# Shaping a nanobody against a carboxypeptidase-like regulatory domain

The target is a carboxypeptidase-like regulatory domain-containing protein from Streptomycetaceae, possibly just one domain of it.

Target sequence: MHVNPPKHWGKYAGTVLGADDAGGTAPLAGATVRLDAKTSSHTLTTAEDGTFALWLDARDAPLTVTVTKDGYQPATAKVKIEKGETTIGDFTLKKAP

Starting nanobody: QVQLVESGGGLVQAGGSLRLSCAASGSISRLDLMGWYRQAPGKQRELVAVINDYGGTYYADSVEGRSTISSDNAKNTVYLQLSSLKPEDTAVYYCNAIELDEGVPGSEYDYWGQGTQVTVSS

Predicted complex (target, then binder):
């Protein structure tokens, strides 16, 4: 017996990069990715390669996504999730002006 | 077009408290993220706190436990309560707001206030 994801769930995944003043970018580890949905909230931390992922109930979308890291200006997005699919939401954070 | 106006700054003794306010006006349909930054003389502008439209909050390590960000959506106003103030908190505090452009995914408008001075004396 094995367990499959619930029927109405989809995957939200992405990569967070940090931009430097010279126009380069690099993966941003340890960034906080907060997902606020209709009935739930989730907090993720990016891996060393800047990636994050979460399976969640697509009916709880749209998500308000907020990405923070000390030293950078936070970013936000509204994200729709479709059941049975992976939705990609990448971010590049910049220093405050 | 959105204008942000900060208020509530001033001179305060170390250990004291202040409440900063930021009122948004203009063509406001929604502000998706609002927050506070500060800039001390000779330093880069740094994040202090942000709040999203679900009420989720984030604080810089330097103010964690000594600050509270909150919003009054009916007034399009965001507040920063600072307590246990230290001379190191002396800075110009700027309000920031981000409005996502629903017509162009990945596009956003970034608004800044003119700042309010906070001075903490020992």
């Amino acid at each position: 017996m094995h367990v499959n994801p619930p029927k109405h769930w989809g995957k939200y995944a992405g990569t967070v990069l940090g931009a430097d003043d010279a126009g380069g970018t690099a993966p941003l580890a340890g960034a906080t990715v907060r997902l606020d949905a209709k009935t739930s909230s989730h907090t993720l931390t990016t891996a060393e390669d800047g990636t994050f992922a979460l399976w969640l109930d697509a009916r709880d979308a749209p998500l308000t996504v907020t990405v923070t890291k000390d030293g950078y200006q936070p970013a936000t997005a509204k994200v729709k999730i479709e059941k049975g699919e992976t939705t990609i939401g990448d971010f590049t954070l910049k220093k405050a002006p | 077009q959105v204008q942000l106006v900060e208020s509530g700054g001033g001179l305060v003794q170390a250990g004291g408290s202040l409440r900063l306010s930021c009122a948004a006006s203009g063509s406001i349909s929604r502000l998706d993220l609002m927050g506070w930054y500060r800039q001390a003389p000779g330093k880069q502008r740094e994040l202090v706190a942000v709040i999203n439209d679900y009420g989720g909050t984030y604080y810089a390590d330097s103010v964690e436990g000594r600050s509270t960000i909150s919003s009054d959506n009916a007034k399009n106003t965001v507040y920063l309560q600072l307590s246990s103030l230290k001379p190191e908190d002396t800075a110009v505090y700027y309000c920031n707001a981000i409005e996502l452009d629903e017509g162009v995914p990945g596009s956003e408008y970034d608004y800044w206030g003119q700042g309010t001075q906070v001075t903490v004396s020992s």

The target's site combines strands bearing threonines (T32, T64, T66, T68, T76) and charged residues (R34, D36, K78) with loops that include D70, Q73, P74, A96 and P97. Numbering is sequential along each chain and follows no antibody scheme.

All structures and effects on binding here come from computation, not experiment. Each round mutates the parent, meaning the best design so far.

## Round 1

Q: What does D32T+G103D do to the starting nanobody?

A: The pair is predicted to be helpful and is carried forward. In CDR1, position 32 trades a salt bridge with target K78 for contact with target T76. In CDR2, D53 gains a hydrogen bond to target T64, as does Y54 to the backbone of target P62. Position 103, in CDR3, has no lasting contact before or after, but neither mutation can be credited alone.

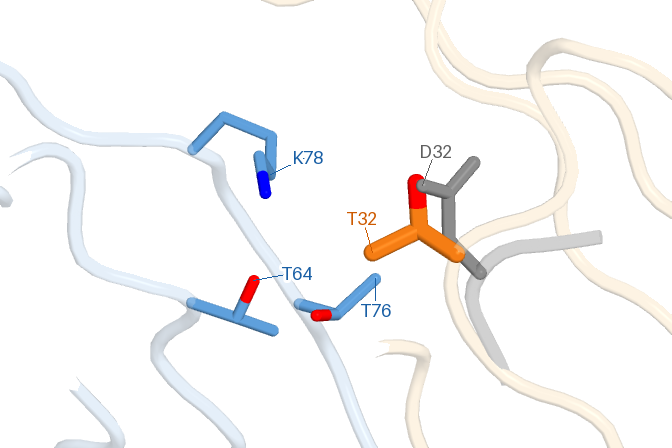
D32T near target T64, T76 and K78, with the old side chain gray, the new one orange and target residues blue. Only one of the repeated predictions is pictured each time, with dashes for its possible hydrogen bonds; the discussion ignores those that don't recur across predictions.

## Round 2

Q: How does E108A, in CDR3, fare?

A: It is predicted to be harmful, so the parent stays. Neither glutamate nor alanine holds a steady contact with the target here, and the contacts do not explain the loss.

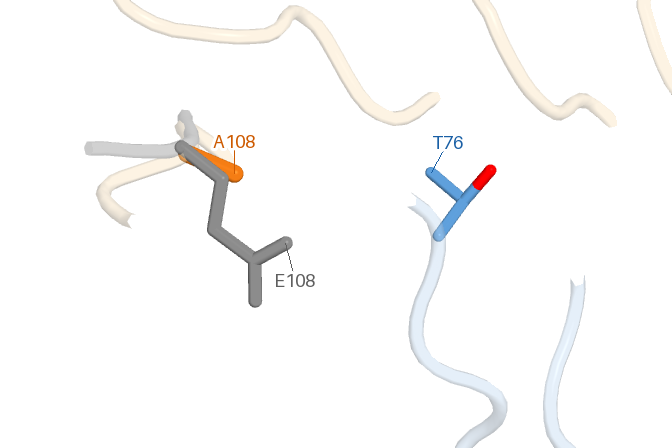
E108A shown with target T76.

## Round 3

Q: What follows from N96R, at the base of CDR3?

A: The prediction is that it is very harmful. Both side chains only graze target Q73, but the nanobody shifts, and its Y37, V50 and D110 lose their interactions with target A96, P74 and Q73, respectively. The long arginine may not fit the parent's orientation.

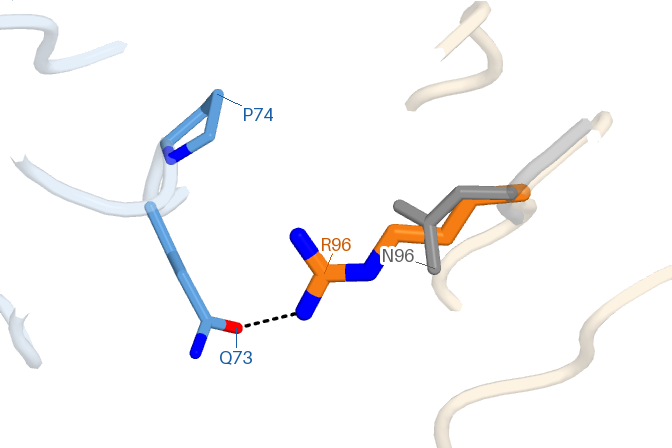
N96R beside target Q73 and P74.

## Round 4

Q: What is the effect of E108Q?

A: Glutamine is predicted to be harmful. It adds hydrogen bonds to the backbone of target P74 and T76, while nanobody Y37 and V50 lose touch with target A96 and P74. Both replacements at 108 remove a negative charge, which may matter even without a steady partner.

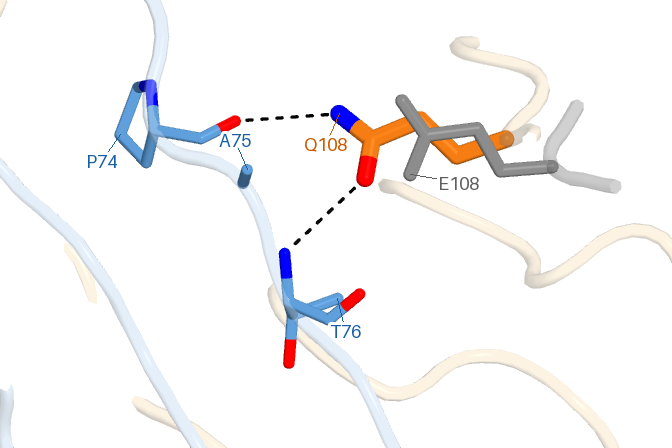
E108Q with target P74, A75 and T76.

## Round 5

Q: How does I98Q, in CDR3, compare with the parent?

A: It is predicted to be strongly harmful. Isoleucine rests against target T76, whereas glutamine hydrogen-bonds to the backbone of target P74. Nanobody T32 also swaps packing against target T76 for a hydrogen bond. These polar links seem a poor substitute for a snug nonpolar fit.

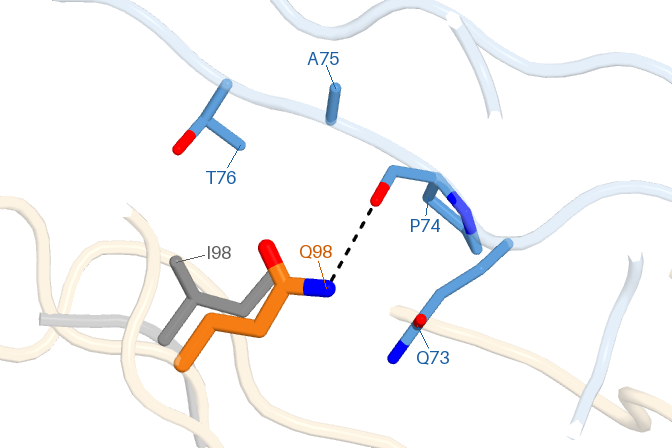
I98Q alongside target Q73, P74, A75 and T76.

## Round 6

Q: What happens with N52Y, in CDR2?

A: This mutation is predicted to be very harmful. Asparagine hydrogen-bonds to target D36 and T66 and lies against T64, but with tyrosine the nanobody cannot be placed reliably. The ring is probably too large for this polar niche.

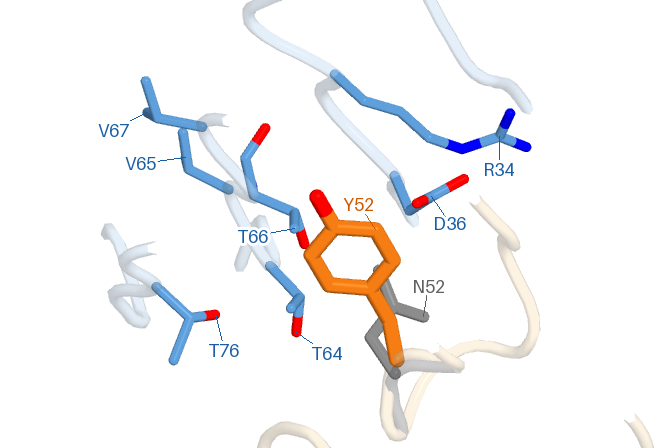
N52Y laid onto the parent's pose, among target R34, D36, T64 and T66.

## Round 7

Q: What does L100E do in CDR3?

A: Glutamate here is predicted to be severely harmful. Leucine covers target T76 and A77, and the variant has no dependable binding arrangement. Although target K78 is nearby, burying a charge against this patch probably costs more than a salt bridge could repay.

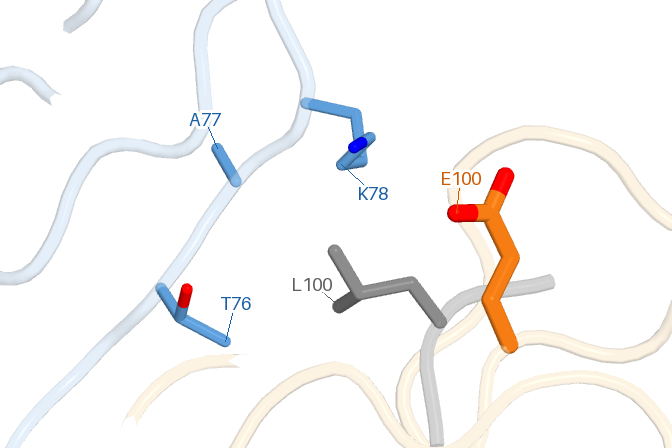
L100E superimposed on the parent's pose, with target T76, A77 and K78.

## Round 8

Q: How does T32N+E102D turn out?

A: Together they are predicted to be harmful. Nanobody T32 sits against target T76, while asparagine only skims T76 and K78. In CDR3, position 102 has no persistent contact either way. Looser packing at 32 is a plausible cause, though the mutations are not tested separately.

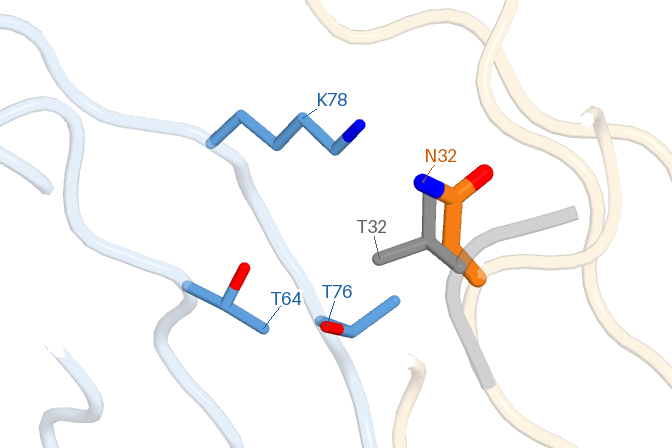
T32N near target T64, T76 and K78.

## Round 9

Q: What comes of L100I?

A: Predicted to be helpful, it joins the parent. Isoleucine keeps leucine's contacts with target T76 and A77 and also reaches K78. Nanobody E102 now meets target K78, and Y37 meets target Q73. A side chain that stays nonpolar but branches nearer the backbone may fit this strand better.

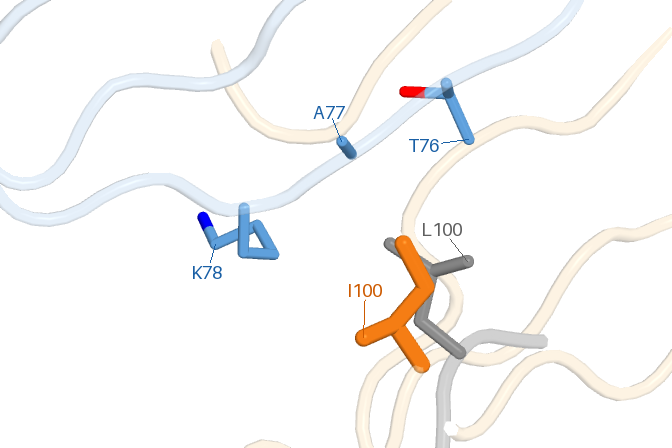
L100I against target T76, A77 and K78.

## Round 10

Q: What does Y54S change in CDR2?

A: It is predicted to be very harmful. Tyrosine spreads across target D36, A37 and T64 and hydrogen-bonds to the backbone of P62. Serine retains only the D36 contact, apparently being too short to span the patch.

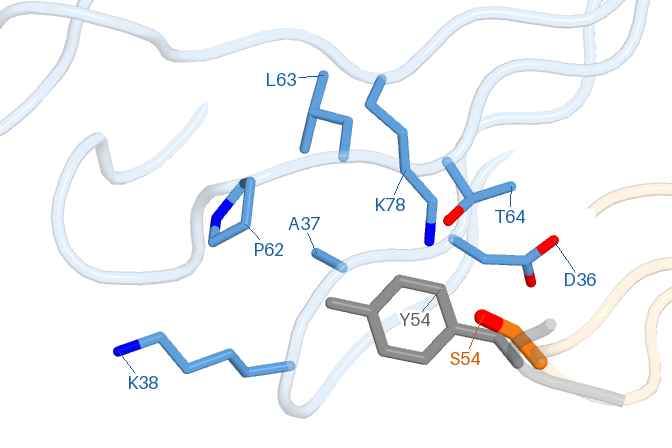
Y54S with target D36, A37, P62 and T64.

## Round 11

Q: How does the CDR3 pair E102R+D110G fare?

A: The combination is predicted to be strongly harmful. In the parent, E102 lies against target K78 and D110 brushes target Q73; the variant's placement is uncertain. Arginine may repel the lysine and glycine may loosen the loop, but their effects cannot be separated.

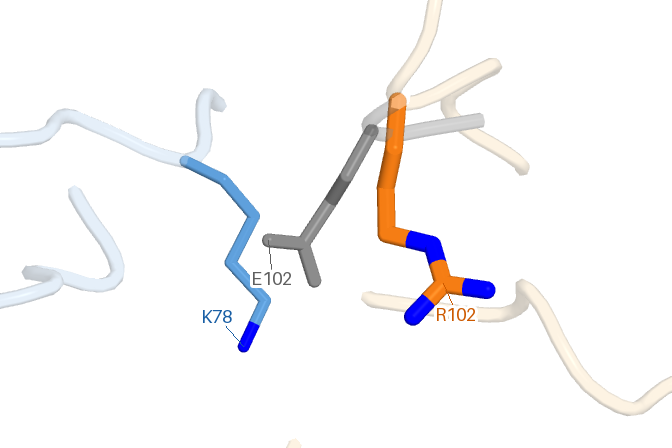
E102R beside target K78.

## Round 12

Q: What is the result of V50Y, in CDR2?

A: Tyrosine is predicted to be very harmful here. Valine touches target P74, whereas the ring lies on target T66 and T68. Nanobody N52 loses its hydrogen bond to target T66, and Y37 parts from target Q73 and A96, suggesting that the bulk disturbs the surrounding fit.

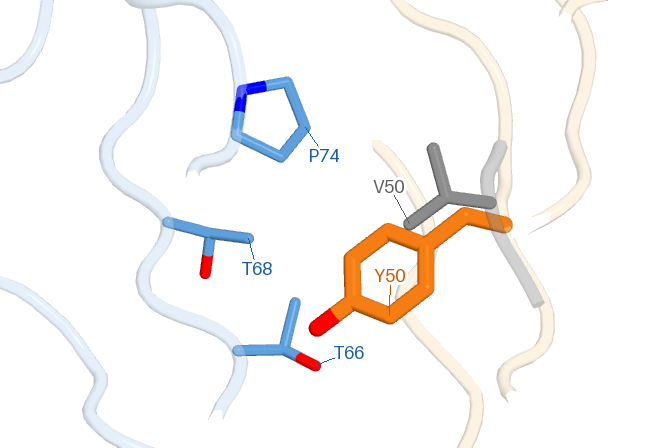
V50Y among target T66, T68 and P74.

## Round 13

Q: What happens with Y58Q, in CDR2?

A: The swap is predicted to be severely harmful. Tyrosine leans on target T68, and with glutamine no trustworthy complex emerges. A flexible amide may be unable to replace the ring's flat face.

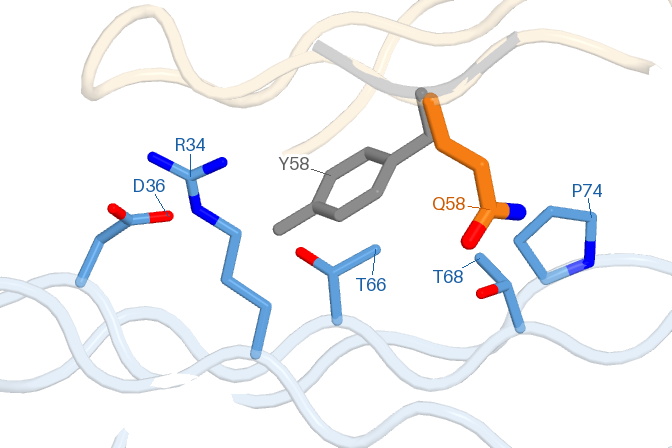
Y58Q overlaid on the parent's pose, near target R34, T66, T68 and P74.

## Round 14

Q: What does L33F do in CDR1?

A: It is predicted to be very harmful. Leucine nestles against target T66 and T76, while phenylalanine leaves the nanobody without a convincing position. Both are nonpolar, so size or shape is the likely problem.

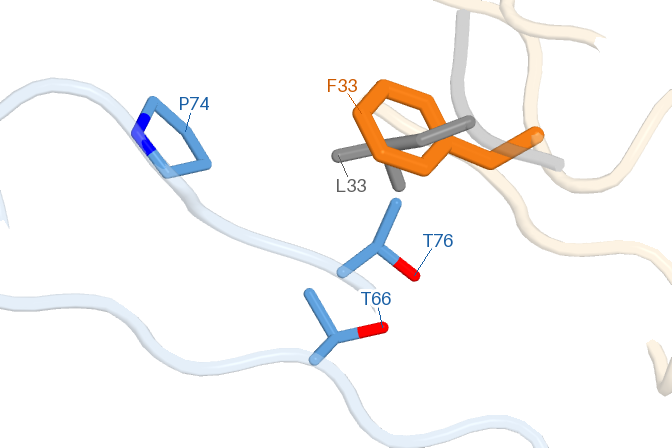
L33F with target T66, P74 and T76.

## Round 15

Q: How does L33Y compare with the parent?

A: This too is predicted to be very harmful. Leucine's contacts with target T66 and T76 again give way to an uncertain complex. Adding a hydroxyl does not rescue the ring, consistent with a tight space.

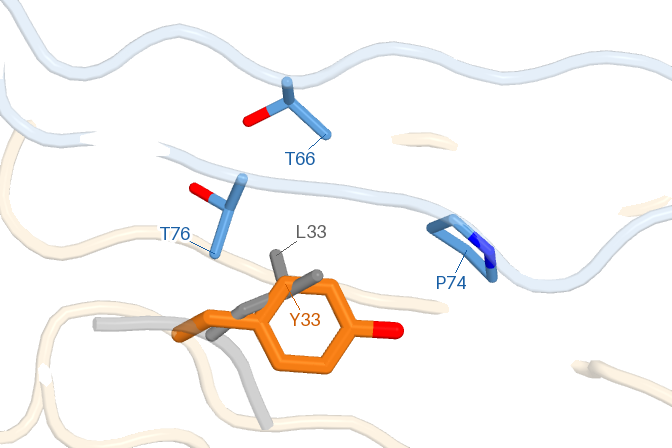
L33Y with target T66, P74 and T76.

## Round 16

Q: What follows from G56Y, in CDR2?

A: The mutation is predicted to be helpful and is kept. Glycine hardly reaches target R34 and D36, whereas tyrosine settles against R34 and T66. The ring probably fills open space along the arginine, outweighing the lost hydrogen bond between nanobody Y54 and the backbone of target P62.

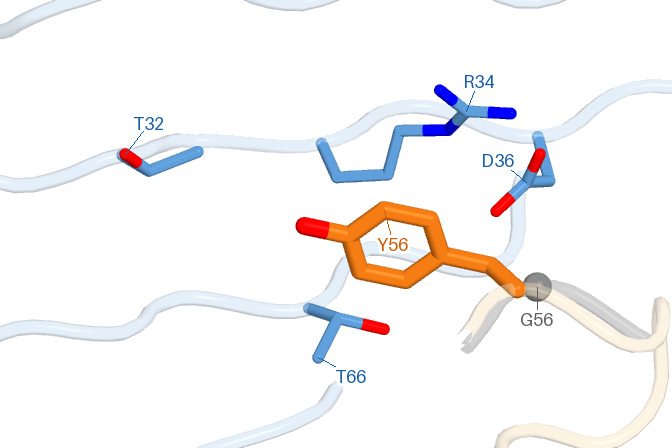
G56Y near target T32, R34, D36 and T66.

## Round 17

Q: What is the effect of L33I+N52T?

A: The pair is predicted to be strongly harmful. In the parent, L33 touches target T76 and N52 hydrogen-bonds to target D36 and T66; the variant finds no reliable fit. Both new side chains branch close to the backbone, which might spoil these contacts, and either could be responsible.

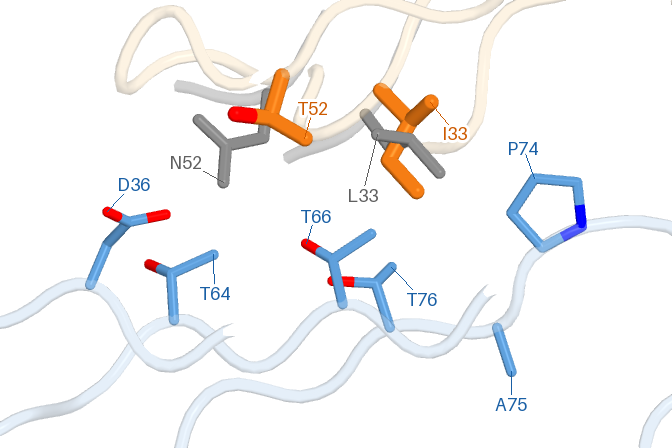
L33I+N52T with target D36, T64, T66 and T76.

## Round 18

Q: How does Y58H turn out?

A: Histidine is predicted to be helpful and is retained. It keeps the contact with target T68 but drops the hydrogen bond that tyrosine makes to target D70 in this parent. Given the glutamine result, a flat ring seems to matter, though the contacts do not show why the smaller one does better.

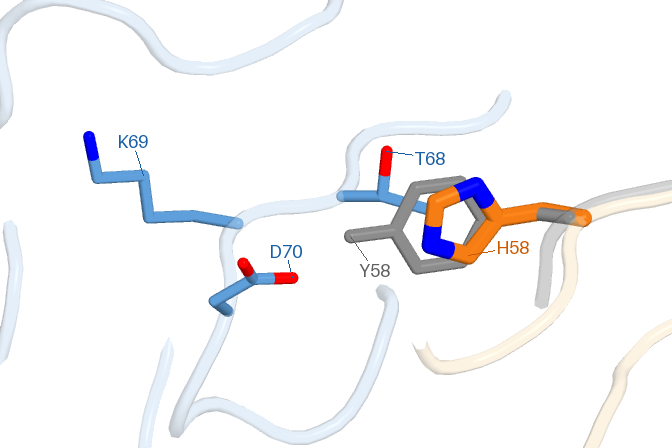
Y58H beside target T68, K69 and D70.

## The resulting design

The best design carries D32T+G56Y+Y58H+L100I+G103D and is predicted to bind far better than the start.

Final sequence: QVQLVESGGGLVQAGGSLRLSCAASGSISRLTLMGWYRQAPGKQRELVAVINDYGYTHYADSVEGRSTISSDNAKNTVYLQLSSLKPEDTAVYYCNAIEIDEDVPGSEYDYWGQGTQVTVSS

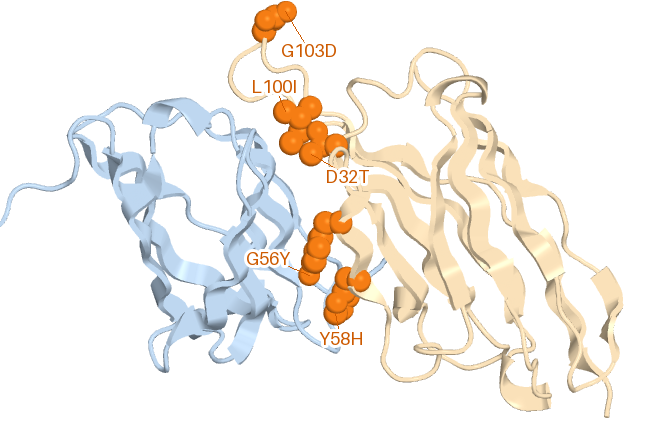
The whole final complex, with the target pale blue, the nanobody pale orange and side chains that differ from the start as orange spheres.

## What this target wants from a binder

Along target T76 to K78, the predictions favor branched, largely nonpolar side chains: nanobody L33, I98 and I100, and perhaps T32, which is only tested in pairs. Beside them, acidic D53 and E102 form salt bridges with target K78.

In CDR2, they favor a compact valine at 50 against target P74, and an asparagine at 52 that hydrogen-bonds to target D36 and T66. Rings suit positions 54, 56 and 58, where they cover target A37, R34 and T68, respectively. The nanobody's framework residues Y37, R45, L47 and W112 extend the modelled interface over the target's loops.

The predictions disfavor aromatic bulk at nanobody positions 33, 50 and 52, arginine at 96, glutamine at 58 or 98, glutamate at 100, serine at 54 and removal of the charge at 108. They also weigh against gaining hydrogen bonds at the expense of existing packing.